User: The target is tRNA 2-thiouridine synthesizing protein A from Actinomycetota, and the binder is an antibody Fv, with each chain numbered sequentially from its first residue.

Target sequence: MAESLPTADQVLDCTGMQCPLPVIKTAQAIKSISAGQVLELLATDPGVDPDMRAWTGRTGNDLLDVRKDGDVFHVLIRRVK

Starting design: VH: DVQLKQSGPGLVQPSQSLSITCTVSGFSLTDYGIHWVRQSPGKGLEWLGVIFRNGGADYNAAFISRLTISKDNSKSQVFFKMNSLQANDTGIYYCGRIPIVTPGSYWGQGTSVTVSS VL: DIQMTQTTSSLSASLGDRVTISCRASQDIDLFFNWYQQKPDGTVKLLIYYADDLDSGVPSRFSGSGSGTDYSLTISNLEQEDIATYFCQQGYDYPWTFGGGTKLEIK

How does this design sit on the target?

Advisor: It covers a largely helical face and the neighboring loops. All structures and binding outcomes here are computational estimates, and none has been measured.

Light-chain F32 lies against the target's V23, I24 and A27. Light-chain Y92 meets target I24 and hydrogen-bonds to Q28, while light-chain W96 rests on target P20. Light-chain Y50 hydrogen-bonds to target W55 and lies along W55, R58 and T59. The light chain also forms salt bridges, from its D30 to target K31 and from its D52 and D53 to target R58.

On the heavy chain, F52 meets target Q18, R53 lies against target D45 and P46, and V101 sits by target V23 and D51.

User: What happens with heavy-chain R to V at position 53, together with light-chain F to M at position 32?

Advisor: The modelled interaction gets much weaker, so the starting design remains the parent. Heavy-chain V53 gives up the arginine's contacts with target D45 and P46 and only grazes Q18. Light-chain M32 brushes target V23, A27 and W55, where the ring sat firmly against V23, I24 and A27. The light chain also loses its salt bridge to target K31 and its hydrogen bond to Q28. A flexible methionine may fill that patch poorly, but this candidate cannot separate the two changes.

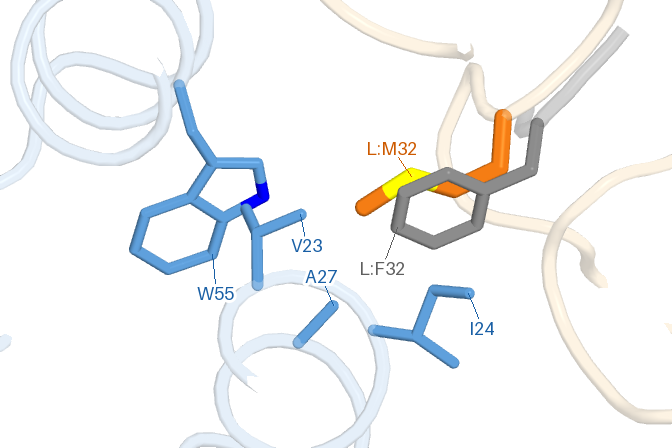
Light-chain F to M at position 32 near target V23, I24, A27 and W55, with the old side chain gray, the new one orange and target residues blue. In every panel, a dashed line is a polar contact in that particular model; the text goes by what most predictions agree on, which may be fewer bonds.

User: And D to E at both heavy-chain position 58 and light-chain position 93?

Advisor: The pair is computed to be favorable, and this candidate becomes the parent. Each change keeps the negative charge and lengthens the side chain by one carbon. Neither position, in CDR-H2 and CDR-L3 respectively, holds a steady target contact before or after. The contacts therefore don't explain the gain, and neither change can take the credit alone.

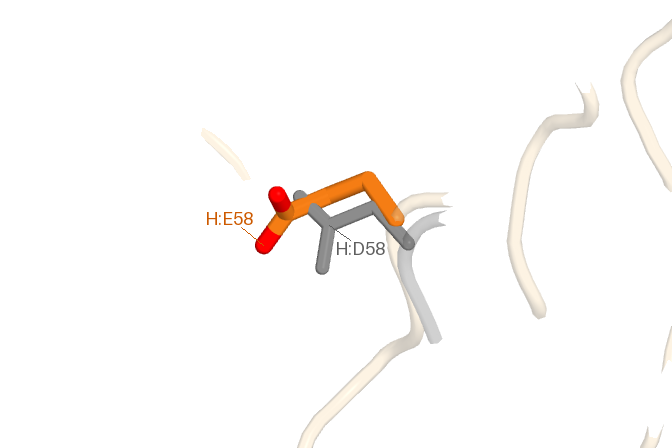
Heavy-chain D to E at position 58, with no target residue close enough to be drawn.

User: What about light-chain D to E at position 55?

Advisor: The modelled interaction is essentially unchanged, and the parent stays. This CDR-L2 position has no lasting contact with the target as either residue, which fits the lack of effect.

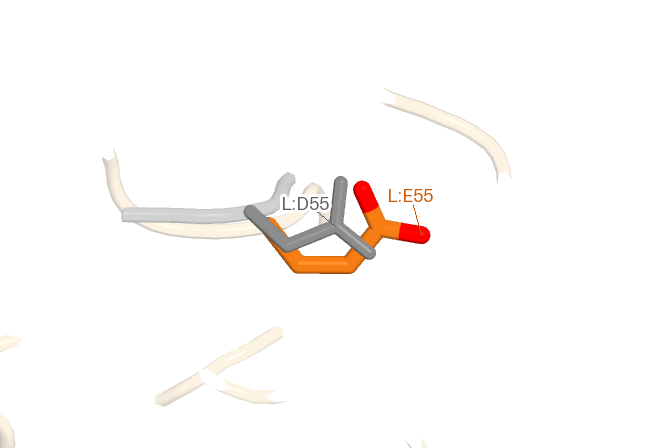
Light-chain D to E at position 55, with no target residue near enough to show.

User: Suppose we combine heavy-chain R to L at position 53 with light-chain D to V at position 30.

Advisor: That is computed to be strongly unfavorable and is not kept. In the current parent, heavy-chain R53 forms a salt bridge with target D45 and lies against P46, whereas leucine only skims D45. Light-chain V30 trades a salt bridge with target K31 for faint contact with A27 and K31. Two charge pairs disappear with little packing in return, which may explain the drop, though each change's share is unknown.

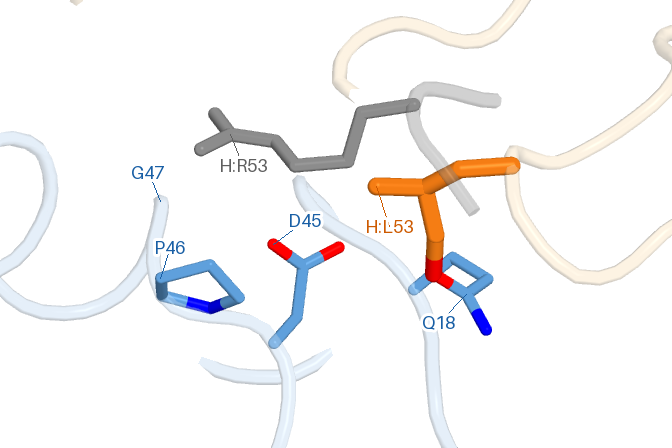
Heavy-chain R to L at position 53, shown with target Q18, D45, P46 and G47.

User: How does heavy-chain V to L at position 101 fare alongside light-chain W to F at position 96?

Advisor: The modelled interaction weakens, so both are left behind. In CDR-H3, V101 sits against target D51 in this parent, while L101 meets V23 instead. In CDR-L3, the smaller F96 loses the tryptophan's contact with target P20. Light-chain Y50 also loses its hydrogen bond and packing with target W55. Prolines stack well on broad aromatic rings, so shrinking the ring could matter, but either change might be responsible.

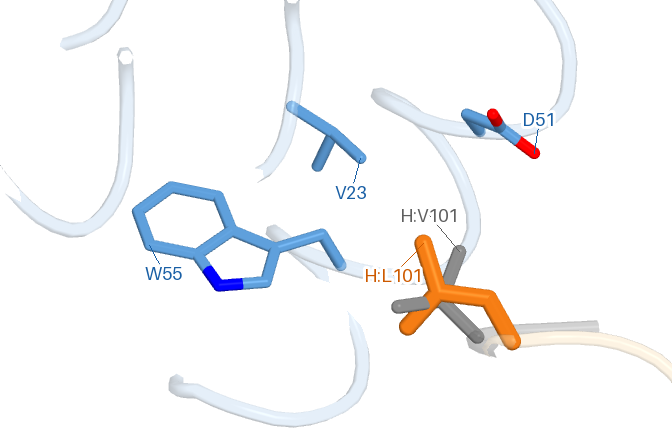
Heavy-chain V to L at position 101, shown with target V23, D51 and W55.

User: What does light-chain D to T at position 28 do?

Advisor: It is computed to be about neutral, and the parent is retained. This CDR-L1 aspartate only grazes target K31, and threonine makes no steady contact. With light-chain D30 already pairing with that lysine, there is probably little to lose.

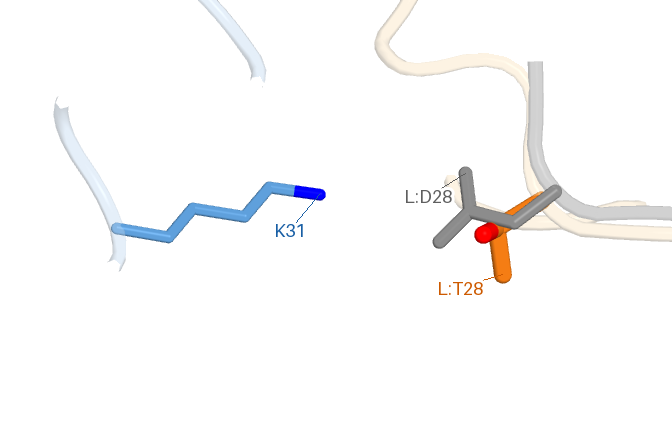
Light-chain D to T at position 28, beside target K31.

User: And light-chain G to N at position 91?

Advisor: This change is computed to be unfavorable and is dropped. Both residues make only marginal contact with target I24. Around them, heavy-chain I100 gains contact with target I24, but light-chain W96 comes away from target P20. Adding a side chain within CDR-L3 may displace its neighbors, and this is another weaker prediction in which the P20 contact goes missing.

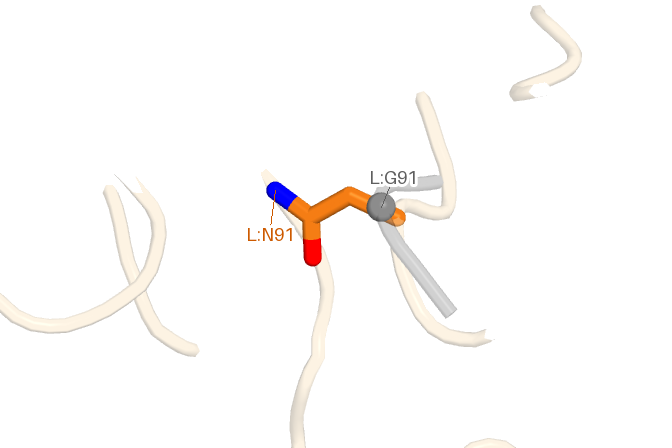
Light-chain G to N at position 91, with no target residue close enough to be drawn.

User: What about heavy-chain I to P at position 100?

Advisor: The modelled interaction becomes far weaker, and the parent stands. Isoleucine only brushes target P20, while proline sits more fully against it, so the contacts don't account for the loss. Proline restricts the backbone and removes an amide hydrogen, which may strain CDR-H3, particularly as heavy-chain position 99 is already proline.

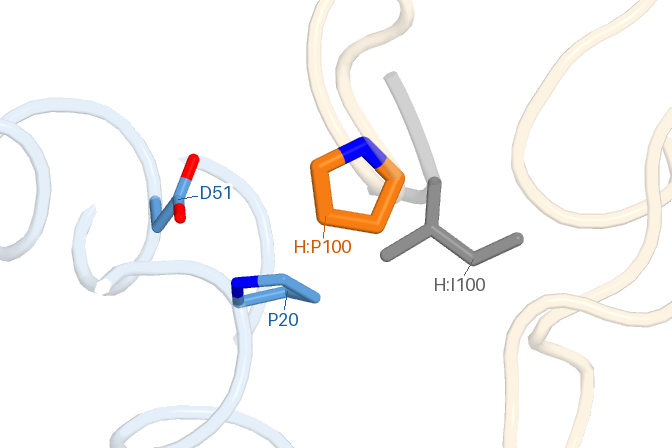
Heavy-chain I to P at position 100, shown with target P20 and D51.

User: How about light-chain D to M at position 30?

Advisor: The modelled interaction gets stronger, making this candidate the new parent. Aspartate forms a salt bridge with target K31, whereas methionine lies along A27, Q28 and K31. Exposed salt bridges often contribute little because water competes for both charges, and a long nonpolar side chain can cover alanine and the carbon stems of glutamine and lysine. Reach may matter too, since the shorter valine, in its paired candidate, makes only faint contact here.

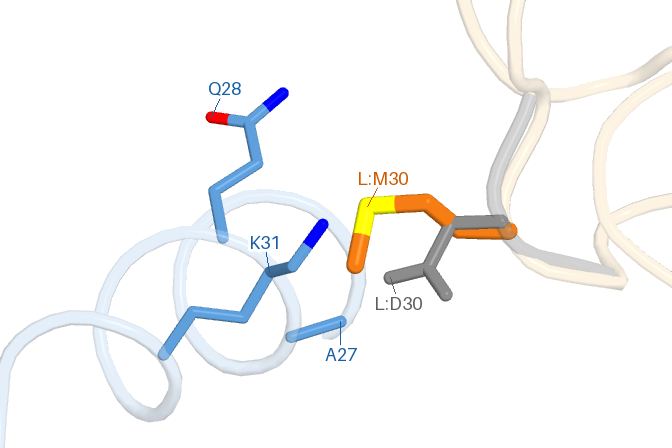
Light-chain D to M at position 30, shown with target A27, Q28 and K31.

User: What comes of heavy-chain A to T at position 57?

Advisor: The prediction hardly moves, so the change is not adopted. Neither residue at this CDR-H2 position engages the target steadily, and the added hydroxyl finds no partner there.

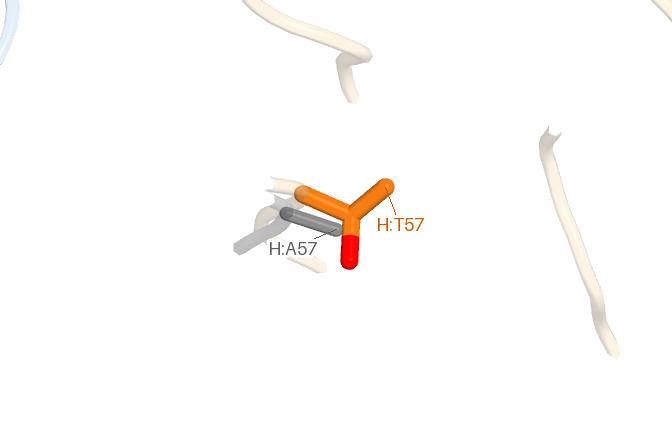
Heavy-chain A to T at position 57, with no target residue near enough to show.

User: And light-chain F to L at position 32?

Advisor: That is computed to be highly unfavorable, so F32 stays. The ring's close fit against target V23, I24 and A27 gives way to glancing contacts with I24, A27 and W55. Light-chain M30 loses target Q28, and light-chain Y92 loses its I24 packing and its original hydrogen bond to Q28.

New hydrogen bonds appear, from light-chain Y50 to the target W55 backbone, from the Y92 backbone to target Q28, and from Y92 to target K31, but they apparently don't compensate. This single change suggests that the patch needs a broad, flat ring, in line with the loose fit of methionine earlier.

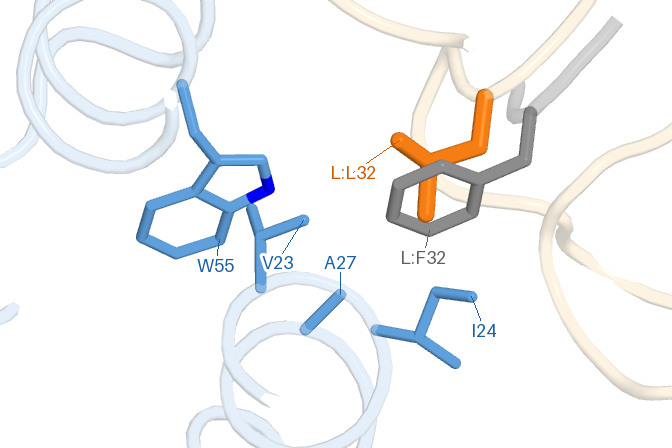
Light-chain F to L at position 32, shown with target V23, I24, A27 and W55.

User: What happens with heavy-chain G to D at position 33?

Advisor: The modelled interaction gets weaker, and the change is set aside. This CDR-H1 glycine has no steady target contact, and aspartate just reaches target C19. Light-chain Y94 gains a hydrogen bond to the target C19 backbone and contact with P20, so lost contacts aren't the explanation. One possibility is the cost of tucking a charge beside that loop without an opposite charge to meet it.

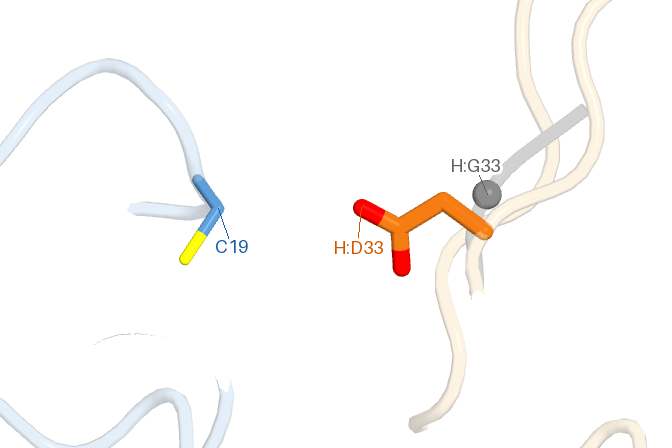
Heavy-chain G to D at position 33, beside target C19.

User: How does heavy-chain V to I at position 101 compare?

Advisor: It is computed to be roughly equivalent, and the parent keeps valine. V101 contacts target V23 and D51, while I101 contacts D51, A54 and W55. The slightly larger branched side chain seems to exchange one patch for another without a net gain.

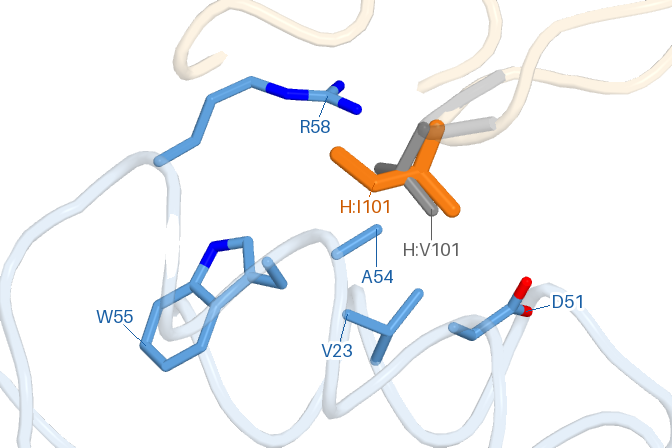
Heavy-chain V to I at position 101, shown with target V23, D51, A54, W55 and R58.

User: What about heavy-chain R to I at position 53?

Advisor: The modelled interaction stays about level, and arginine is retained. Isoleucine loses the salt bridge to target D45 but still lies against both D45 and P46. That suggests covering these residues matters more than pairing the charge. Valine and leucine do not keep that coverage, although their partner changes prevent us from blaming those large drops on this position.

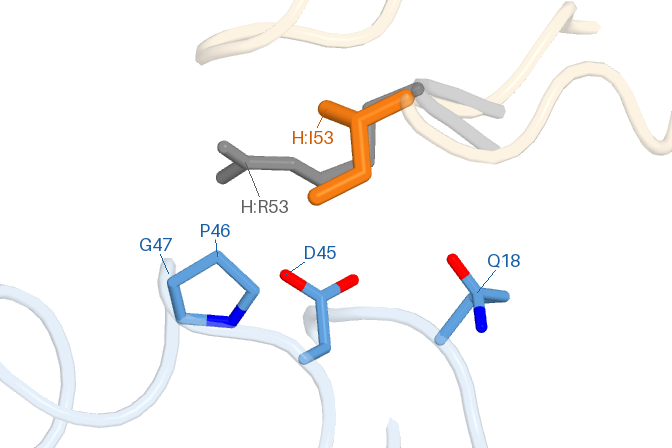
Heavy-chain R to I at position 53, shown with target Q18, D45, P46 and G47.

User: And light-chain D to G at position 53?

Advisor: This is computed to be favorable, and the candidate becomes the parent. Aspartate rests against target R58 and forms a salt bridge with it, while glycine hardly reaches it, so the direct contacts don't explain the gain. Light-chain D52 still pairs with that arginine. Removing the adjacent acid may ease charge repulsion, or glycine may let CDR-L2 settle more comfortably.

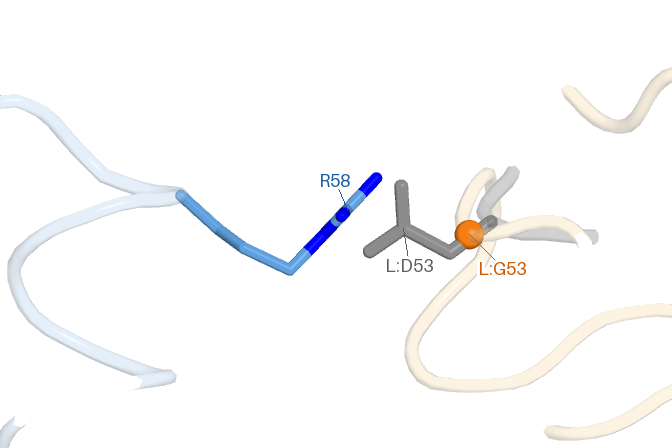
Light-chain D to G at position 53, beside target R58.

User: Which design comes out best overall?

Advisor: The one just reached, whose modelled interaction is much stronger than the starting design's, with a confidently predicted interface. It carries heavy-chain D to E at position 58, and light-chain D to M at position 30, D to G at position 53 and D to E at position 93.

Final design: VH: DVQLKQSGPGLVQPSQSLSITCTVSGFSLTDYGIHWVRQSPGKGLEWLGVIFRNGGAEYNAAFISRLTISKDNSKSQVFFKMNSLQANDTGIYYCGRIPIVTPGSYWGQGTSVTVSS VL: DIQMTQTTSSLSASLGDRVTISCRASQDIMLFFNWYQQKPDGTVKLLIYYADGLDSGVPSRFSGSGSGTDYSLTISNLEQEDIATYFCQQGYEYPWTFGGGTKLEIK

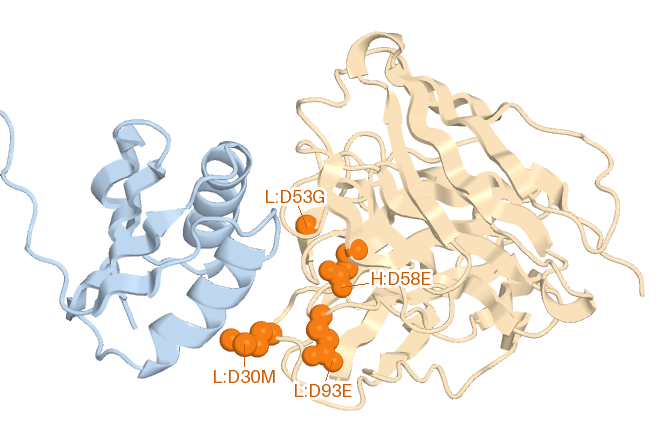
The whole final complex, with the target pale blue, the binder pale orange and the side chains that differ from the start as orange spheres.

User: So what does this target want from a binder?

Advisor: The predictions favor close nonpolar cover of its helical face. The clearest case is the aromatic light-chain F32 against target V23, I24 and A27, with a long nonpolar side chain at light-chain position 30 along target A27, Q28 and K31. The best model also keeps light-chain Y92 on target I24 and Q28, light-chain Y50 on target W55, R58 and T59, light-chain W96 on target P20, and heavy-chain F52 on target Q18. Heavy-chain position 101 accepts valine or isoleucine near target D51, and heavy-chain position 53 accepts arginine or isoleucine over target D45 and P46.

Charge pairs appear useful in moderation. In the best model, light-chain D28 pairs with target K31, and light-chain D52 holds target R58 through a salt bridge and a backbone hydrogen bond, with glycine preferred to a second acid beside it.

The predictions argue against swapping the light-chain F32 ring for an aliphatic side chain, putting proline at heavy-chain position 100, or replacing the glycines at heavy-chain position 33 and light-chain position 91 with aspartate and asparagine, respectively. Extra contacts do not rescue those changes in the models, so the priority is to preserve the existing aromatic fit and the loops that support it.